# Designing a minibinder against arsenate reductase

The target is arsenate reductase (glutathione/glutaredoxin) from Mesangiospermae.

Target sequence: MARKGVSYVSAAQLVSLSGDPRVAIVDVRDEERSYDGHIAGSHHYASDAFAERMPDLVQATAAKETLVFHCALTKVRGPSCAQMFHDYLTEAKEESGVKNIMVLERGFNGWELSGRPVCRCKEAPCKGACS

Starting binder: GEEEEENLSLEELKEQIKMAESNMKFYFIMFLILAKKNGGKYTAAMKKYFEKFIASMKLEKILKRRLKKQQ

Folding the sequences together gives this model.
Amino acid sequence: MARKGVSYVSAAQLVSLSGDPRVAIVDVRDEERSYDGHIAGSHHYASDAFAERMPDLVQATAAKETLVFHCALTKVRGPSCAQMFHDYLTEAKEESGVKNIMVLERGFNGWELSGRPVCRCKEAPCKGACS
Amino acid sequence: GEEEEENLSLEELKEQIKMAESNMKFYFIMFLILAKKNGGKYTAAMKKYFEKFIASMKLEKILKRRLKKQQ
Repeated sequence: MARKGVSYVSAAQLVSLSGDPRVAIVDVRDEERSYDGHIAGSHHYASDAFAERMPDLVQATAAKETLVFHCALTKVRGPSCAQMFHDYLTEAKEESGVKNIMVLERGFNGWELSGRPVCRCKEAPCKGACS
Repeated sequence: GEEEEENLSLEELKEQIKMAESNMKFYFIMFLILAKKNGGKYTAAMKKYFEKFIASMKLEKILKRRLKKQQ
């Protein structure tokens, strides 16, 4: 079955996925990450520079099979960057183990409103040990 | 579609302009990557990305004009 597009996941589904070390979360927010915190372990690839940084993202996620993209509400930036990355991997024939590209429903704001934990560390990338 | 979105909020319109600029950049980058891989020969895939680049540029102009009207 050929991969055709980007799928959506709920915050609850993302929690389940986060137990798998082959899953990476990609935060495409711009300044909001510094003010609002972030999901633990997430990689920051701001949408306004996303296209230039796609090769770096391939390297940063070399061991990953699933990427979950999000922005604040996941209406424009998150889905767009996910689609860009999908097209990049497909058209440029990049060697990548990524099989699934997903988008977090309702973004970071939905994650936070559902009561799930928020990390405020300043590490890049976040190592996931935040409290 | 597009004509029915004339009532976009100011913030939604600004975000769409930013994404149009990002798309322009992405499509041009894809065009260059494919050109390098194809030894400089023009292919159907390259034509597709060049057309998408032009379309995004036109969309950006439309959105910027709409932004001026709302201000």

None of these binders has been made or tested; all structures and binding effects are predictions.

## The second helix and its neighbours

Q: The binder's Phe26 rests on target Ala51, Met54 and Met84, and its Lys48 forms a salt bridge with target Glu91. What happens with glutamine in place of Phe26 and methionine in place of Lys48?

A: Predicted affinity is about unchanged, so the starting design remains the incumbent. The salt bridge goes and the binder shifts. Gln26 hydrogen-bonds to the target backbone at Asp48, Phe50 and Ala51, while binder Tyr27 and Met30 take over the hydrophobic patch, perhaps compensating.

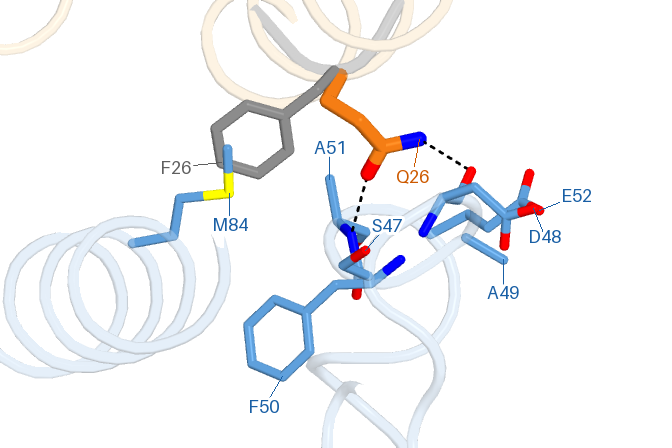
Glutamine in place of Phe26 near target Asp48, Phe50 and Ala51, with the old binder laid onto the new pose (old side chain gray, new orange, target blue). Only one of the repeated predictions is pictured each time, with dashes for its possible hydrogen bonds; the text goes by what most predictions agree on, which may be fewer bonds.

Q: Binder Asn23 grazes target Met84, and binder Met30 lies against target Tyr88 and Glu91. What about aspartate in place of Asn23 and lysine in place of Met30?

A: This mutant is a far poorer predicted binder, with no reliable pose. Both substitutions put charges beside hydrophobic surface, which may be costly.

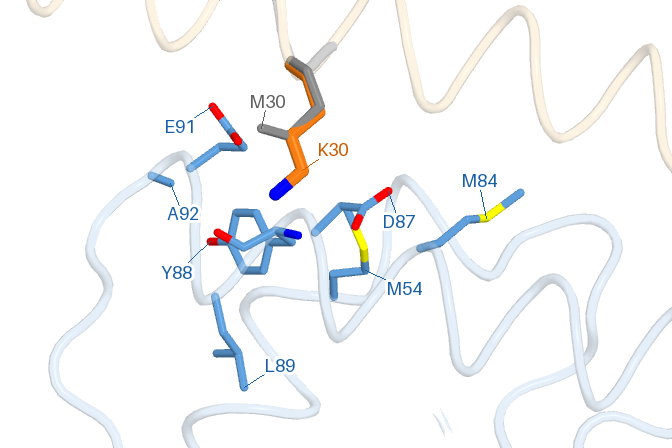
Lysine in place of Met30, laid onto the earlier pose near target Tyr88 and Glu91.

Q: Binder Ser22 skims target Ser47 and Met84; binder Lys37 touches target Ala92 and hydrogen-bonds to its backbone. How do valine in place of Ser22 and glutamine in place of Lys37 fare?

A: Predicted affinity is higher, making this the incumbent. Val22 nestles against target Asp48 and Met84, and Gln37 bonds to the backbone of target Glu91 and Ala92. Either the packing or the added bond could be responsible.

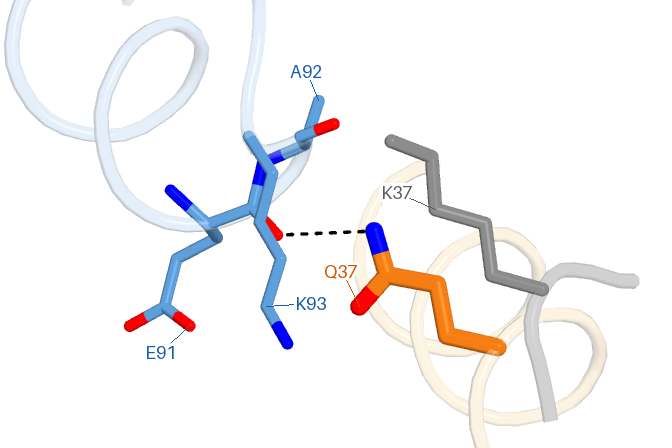
Glutamine in place of Lys37 beside target Glu91 and Ala92.

Q: Binder Gln16 leans on target Val76, while binder Ala44 has no lasting contact. What follows from asparagine in place of Gln16 and proline in place of Ala44?

A: Little changes in predicted affinity, and the incumbent stays. The shorter Asn16 hardly reaches target Val76, and Pro44 remains off the interface.

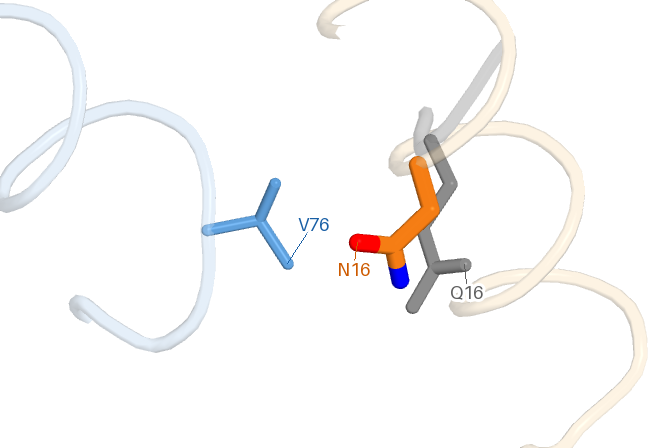
Asparagine in place of Gln16 near target Val76.

## The charged contacts at Arg77 and Glu52

Q: Binder Glu15 touches target Val76 and pairs with target Arg77. Binder Lys25 pairs with target Glu52 and bonds to the backbone of target Asp48. What of lysine in place of Glu15 and arginine in place of Lys25?

A: Predicted affinity is far lower. Arg25 keeps both polar interactions, but Lys15 loses contact, probably repelled by target Arg77.

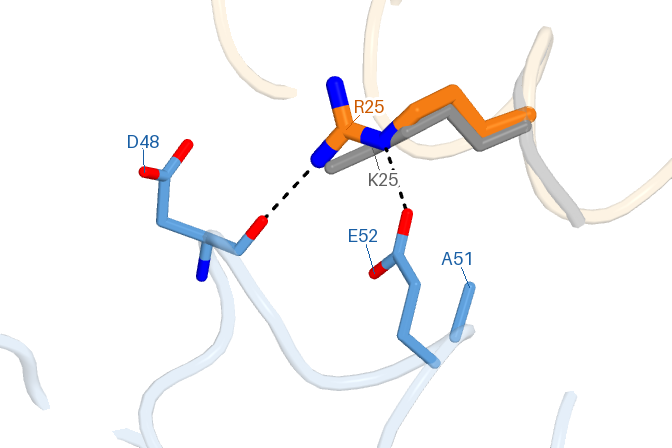
Arginine in place of Lys25 near target Asp48 and Glu52.

Q: Take those two salt bridges again, along with binder Gln37's backbone bonds. What comes of glutamine in place of Glu15, glutamate in place of Lys25 and lysine in place of Gln37?

A: The result is a poorer predicted binder. Gln15 still packs but has no salt bridge, Glu25 faces the like charge of target Glu52, and Lys37 keeps only one backbone bond. Repulsion is plausible, though any of the three could contribute.

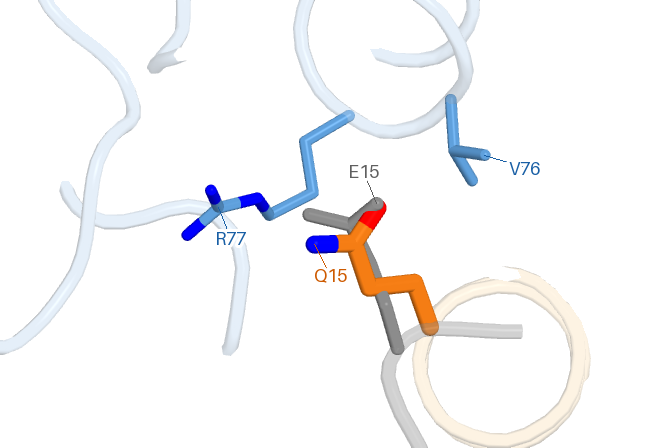
Glutamine in place of Glu15 beside target Val76 and Arg77.

## The periphery and the hydrophobic centre

Q: Neither Ser9 nor Lys36 of the binder steadily touches the target. Do threonine in place of Ser9 and alanine in place of Lys36 matter?

A: Predicted affinity holds level, and the incumbent stands. Neither new residue reaches the target.

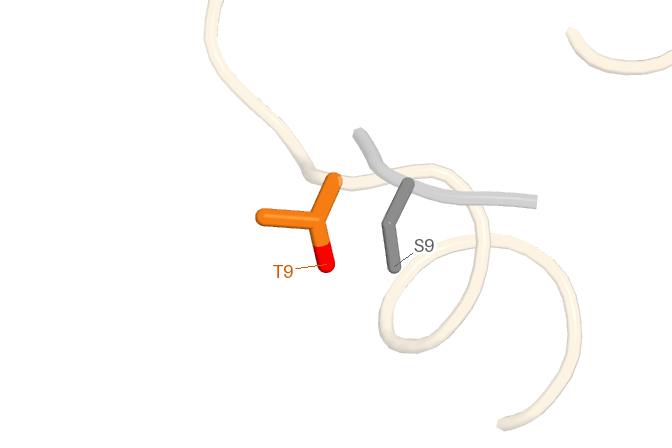
Threonine in place of Ser9, with no target residue close enough to draw.

Q: Binder Phe26 now covers target Met54, Met84, Asp87 and Tyr88, and binder Tyr49 touches target Glu91. What about arginine in place of Phe26 and phenylalanine in place of Tyr49?

A: Predicted affinity is much lower, and no dependable pose emerges. Burying a charge among methionines is a likely cost, though the lost tyrosine hydroxyl may also count.

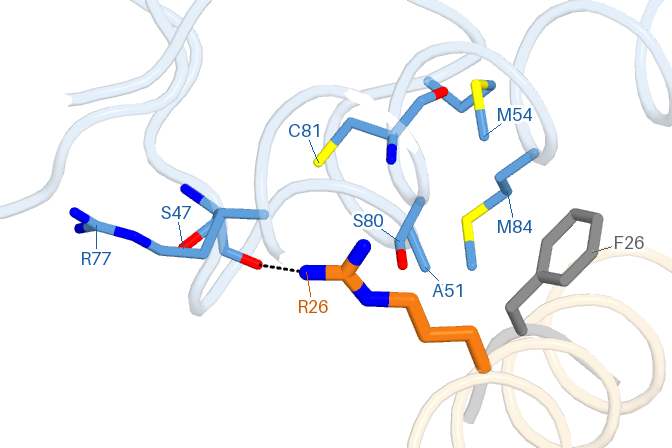
Arginine in place of Phe26 near target Met54 and Met84.

Q: Binder Glu15 and Lys25 hold their salt bridges, and binder Met30 meets target Tyr88 and Glu91. How do aspartate in place of Glu15, arginine in place of Lys25 and phenylalanine in place of Met30 compare?

A: The mutant is a comparable predicted binder and is not kept. Both bridges survive, and Phe30 also reaches target Asp87. Preserving charge and hydrophobicity seems sufficient here.

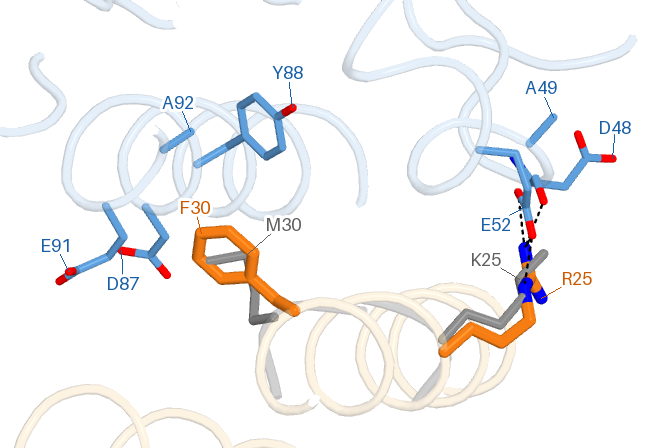
Phenylalanine in place of Met30 and arginine in place of Lys25, near target Tyr88, Glu91 and Glu52.

Q: Binder Glu15 pairs with target Arg77, binder Phe26 covers the methionine patch, and binder Leu34 brushes target Glu91. What happens with glycine in place of Glu15, leucine in place of Phe26 and methionine in place of Leu34?

A: It is a much poorer predicted binder, lacking a trustworthy pose. Glycine removes a contact and may loosen the helix, while leucine may fill the patch less fully.

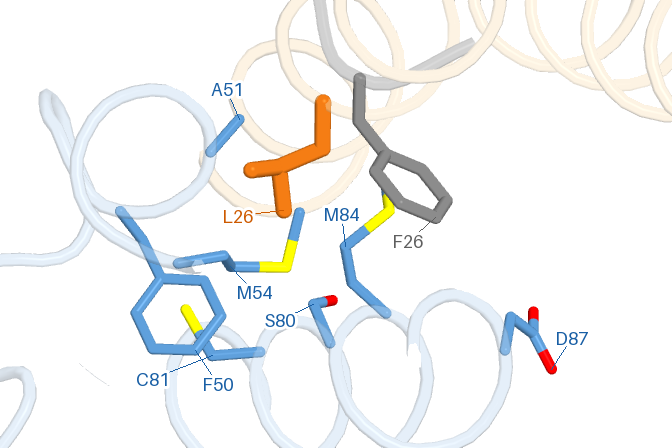
Leucine in place of Phe26 near target Met54 and Met84.

## Around Ser47, Asp48 and Val76

Q: Binder Leu8 and Lys18 make no steady contact, and binder Ile29 touches target Ala51. What does methionine in place of each do?

A: Predicted affinity is higher, and the mutant becomes the incumbent. Met18 settles against target Ser47, Asp48 and Arg77, Met29 meets target Tyr88, and Met8 stays clear. The new packing probably helps, though no substitution is isolated.

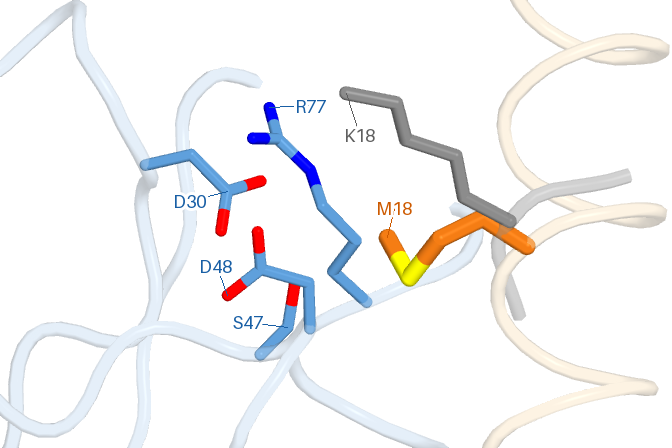
Methionine in place of Lys18 beside target Ser47, Asp48 and Arg77.

Q: Binder Gln16 touches target Val76, and binder Val22 sits against target Asp48 and Met84. What about arginine in place of Gln16 and alanine in place of Val22?

A: This time predicted affinity is lower. Arg16 keeps its contact, but Ala22 scarcely reaches target Met84, and binder Lys25 loses its salt bridge. Alanine may be too small.

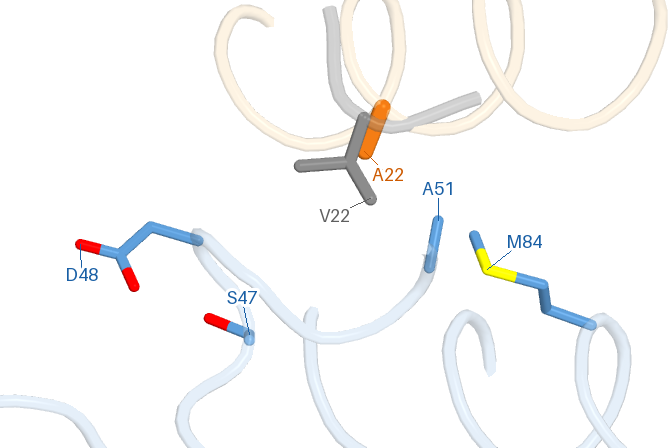
Alanine in place of Val22 near target Asp48 and Met84.

Q: Binder Met19 spans target Val76, Arg77 and Ser80; binder Lys25 pairs with target Glu52; binder Tyr49 hydrogen-bonds to target Glu91. What of phenylalanine in place of Met19, arginine in place of Lys25 and arginine in place of Tyr49?

A: They give a poorer predicted binder. Phe19 leaves target Val76 and Arg77 for Ser80, Cys81 and Met84. Arg25 keeps its bridge, and Arg49 pairs with target Glu91 as binder Lys48 lets go. Trading bridges may gain too little to offset the displaced packing.

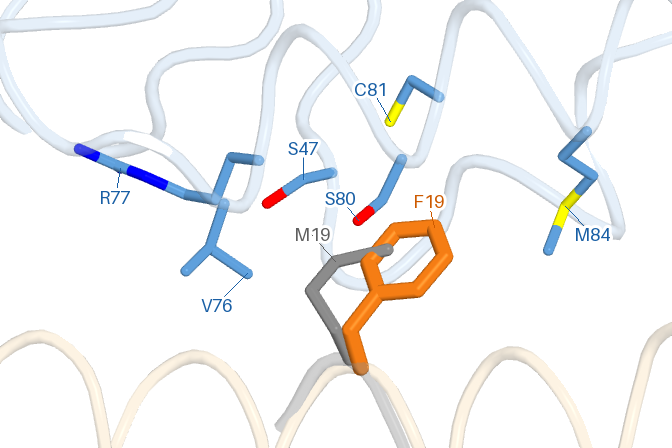
Phenylalanine in place of Met19 near target Ser80, Cys81 and Met84.

## The two ends of the interface

Q: Binder Glu15 pairs with target Arg77 but also lies near target Glu32, while binder Ala45 makes no steady contact. How do glutamine in place of Glu15 and leucine in place of Ala45 fare?

A: This is a better predicted binder and the new incumbent. Gln15 keeps its packing while shedding both attraction and repulsion, and Leu45 reaches target Glu91. Either change could help.

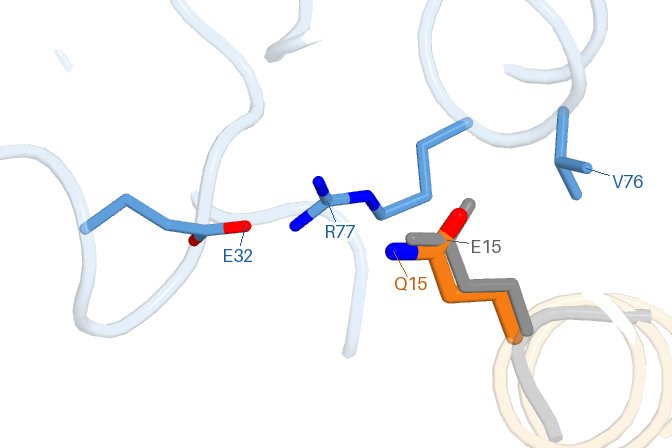
Glutamine in place of Glu15 near target Glu32, Val76 and Arg77.

Q: Binder Met18 lies on target Ser47, Asp48 and Arg77, while binder Leu45 touches target Glu91 and binder Lys48 pairs with it. What follows from glutamine in place of Met18, phenylalanine in place of Leu45 and glutamate in place of Lys48?

A: Predicted affinity is far lower, with no convincing pose. Glu48 would face a like charge, Gln18 is more polar, and Phe45 may crowd its site.

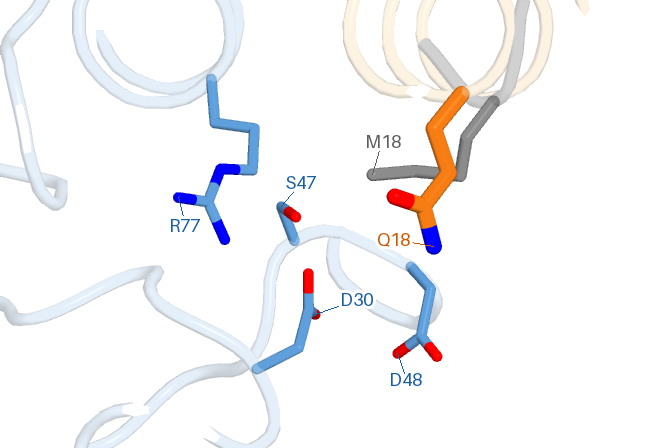
Glutamine in place of Met18, laid onto the earlier pose near target Ser47, Asp48 and Arg77.

Q: Binder Gln15 rests on target Val76 and Arg77, and binder Asn23 grazes target Met84. What about glutamate in place of Gln15 and lysine in place of Asn23?

A: Predicted affinity is similar, so the incumbent remains. Lys23 makes only glancing contact. Glu15 regains the bridge to target Arg77 and the repulsion from target Glu32, which may cancel. That hints that Leu45 supplied the earlier gain.

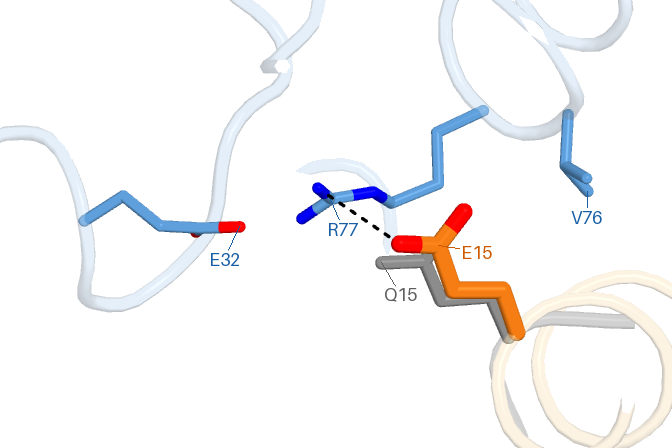
Glutamate in place of Gln15 near target Glu32 and Arg77.

Q: Binder Glu12 skims target Lys75 and Val76, and binder Gln37 bonds to the backbone of target Ala92. What comes of glutamine in place of Glu12 and methionine in place of Gln37?

A: The mutant is a far poorer predicted binder, without a reliable pose. Methionine's side chain cannot donate that hydrogen bond, and Gln12 gives up a charge near target Lys75, though these contacts hardly explain so large a drop.

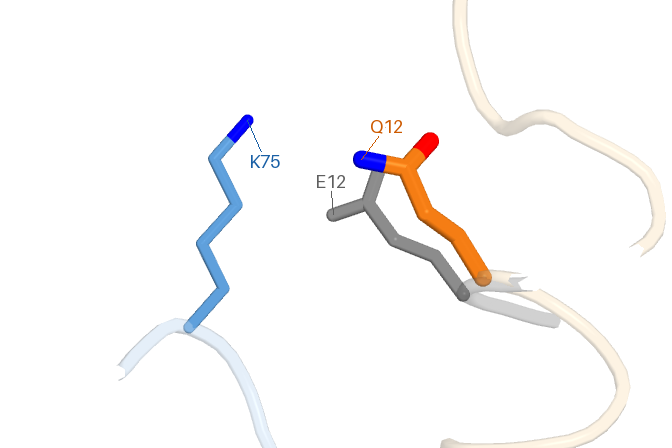
Glutamine in place of Glu12, laid onto the earlier pose near target Lys75.

Q: Binder Val22 fits against target Asp48 and Met84, and binder Tyr49 hydrogen-bonds to target Glu91. What about arginine in place of Val22 and leucine in place of Tyr49?

A: Predicted affinity is much lower, and the pose is uncertain. Arginine may be too bulky for valine's niche, and leucine cannot supply tyrosine's hydrogen bond.

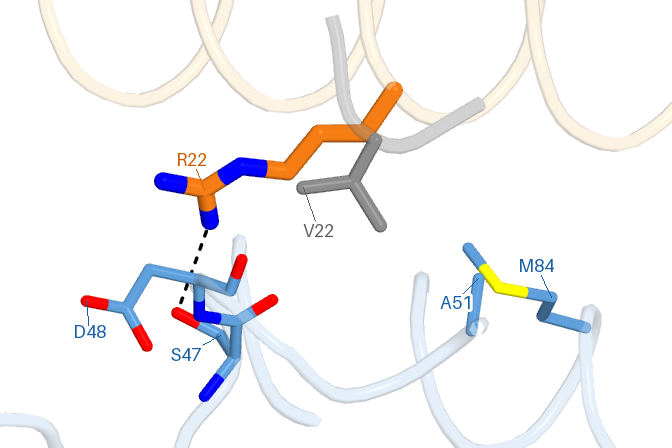
Arginine in place of Val22 near target Asp48 and Met84.

## The whole interface

The best design carries Met8, Gln15, Met18, Val22, Met29, Gln37 and Leu45, and is a far better predicted binder than the start.

Final sequence: GEEEEENMSLEELKQQIMMAEVNMKFYFMMFLILAKQNGGKYTALMKKYFEKFIASMKLEKILKRRLKKQQ

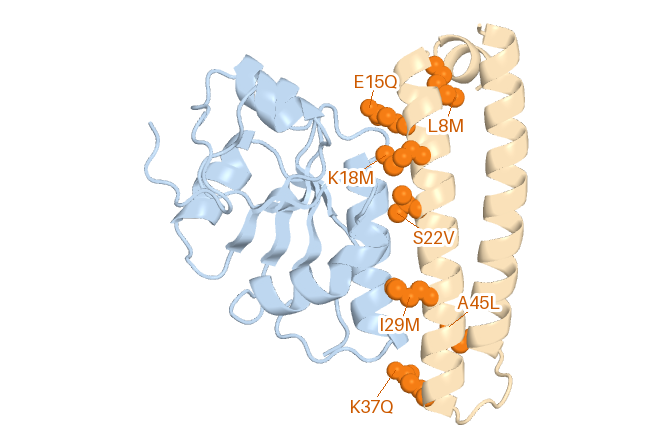
The final complex, with the target pale blue, the binder pale orange and side chains that differ from the start as orange spheres.

The predictions favor a hydrophobic centre, with binder Phe26, Met29 and Met30 covering the target's Met54, Met84 and Tyr88. Beside it they favor valine at binder position 22 and flexible methionines at 18 and 19, against the target surface around Asp48, Val76 and Arg77.

At the edges, they favor a positive residue at binder position 25 for target Glu52, glutamine or an acid at 15, and a hydrogen-bond donor at 37 for the backbone of target Ala92. Binder Leu45, Lys48 and Tyr49 surround target Glu91.

Judging from combined substitutions, the predictions disfavor charges at binder positions 22, 26 and 30, lysine or glycine at 15, and acids facing target Glu52 or Glu91.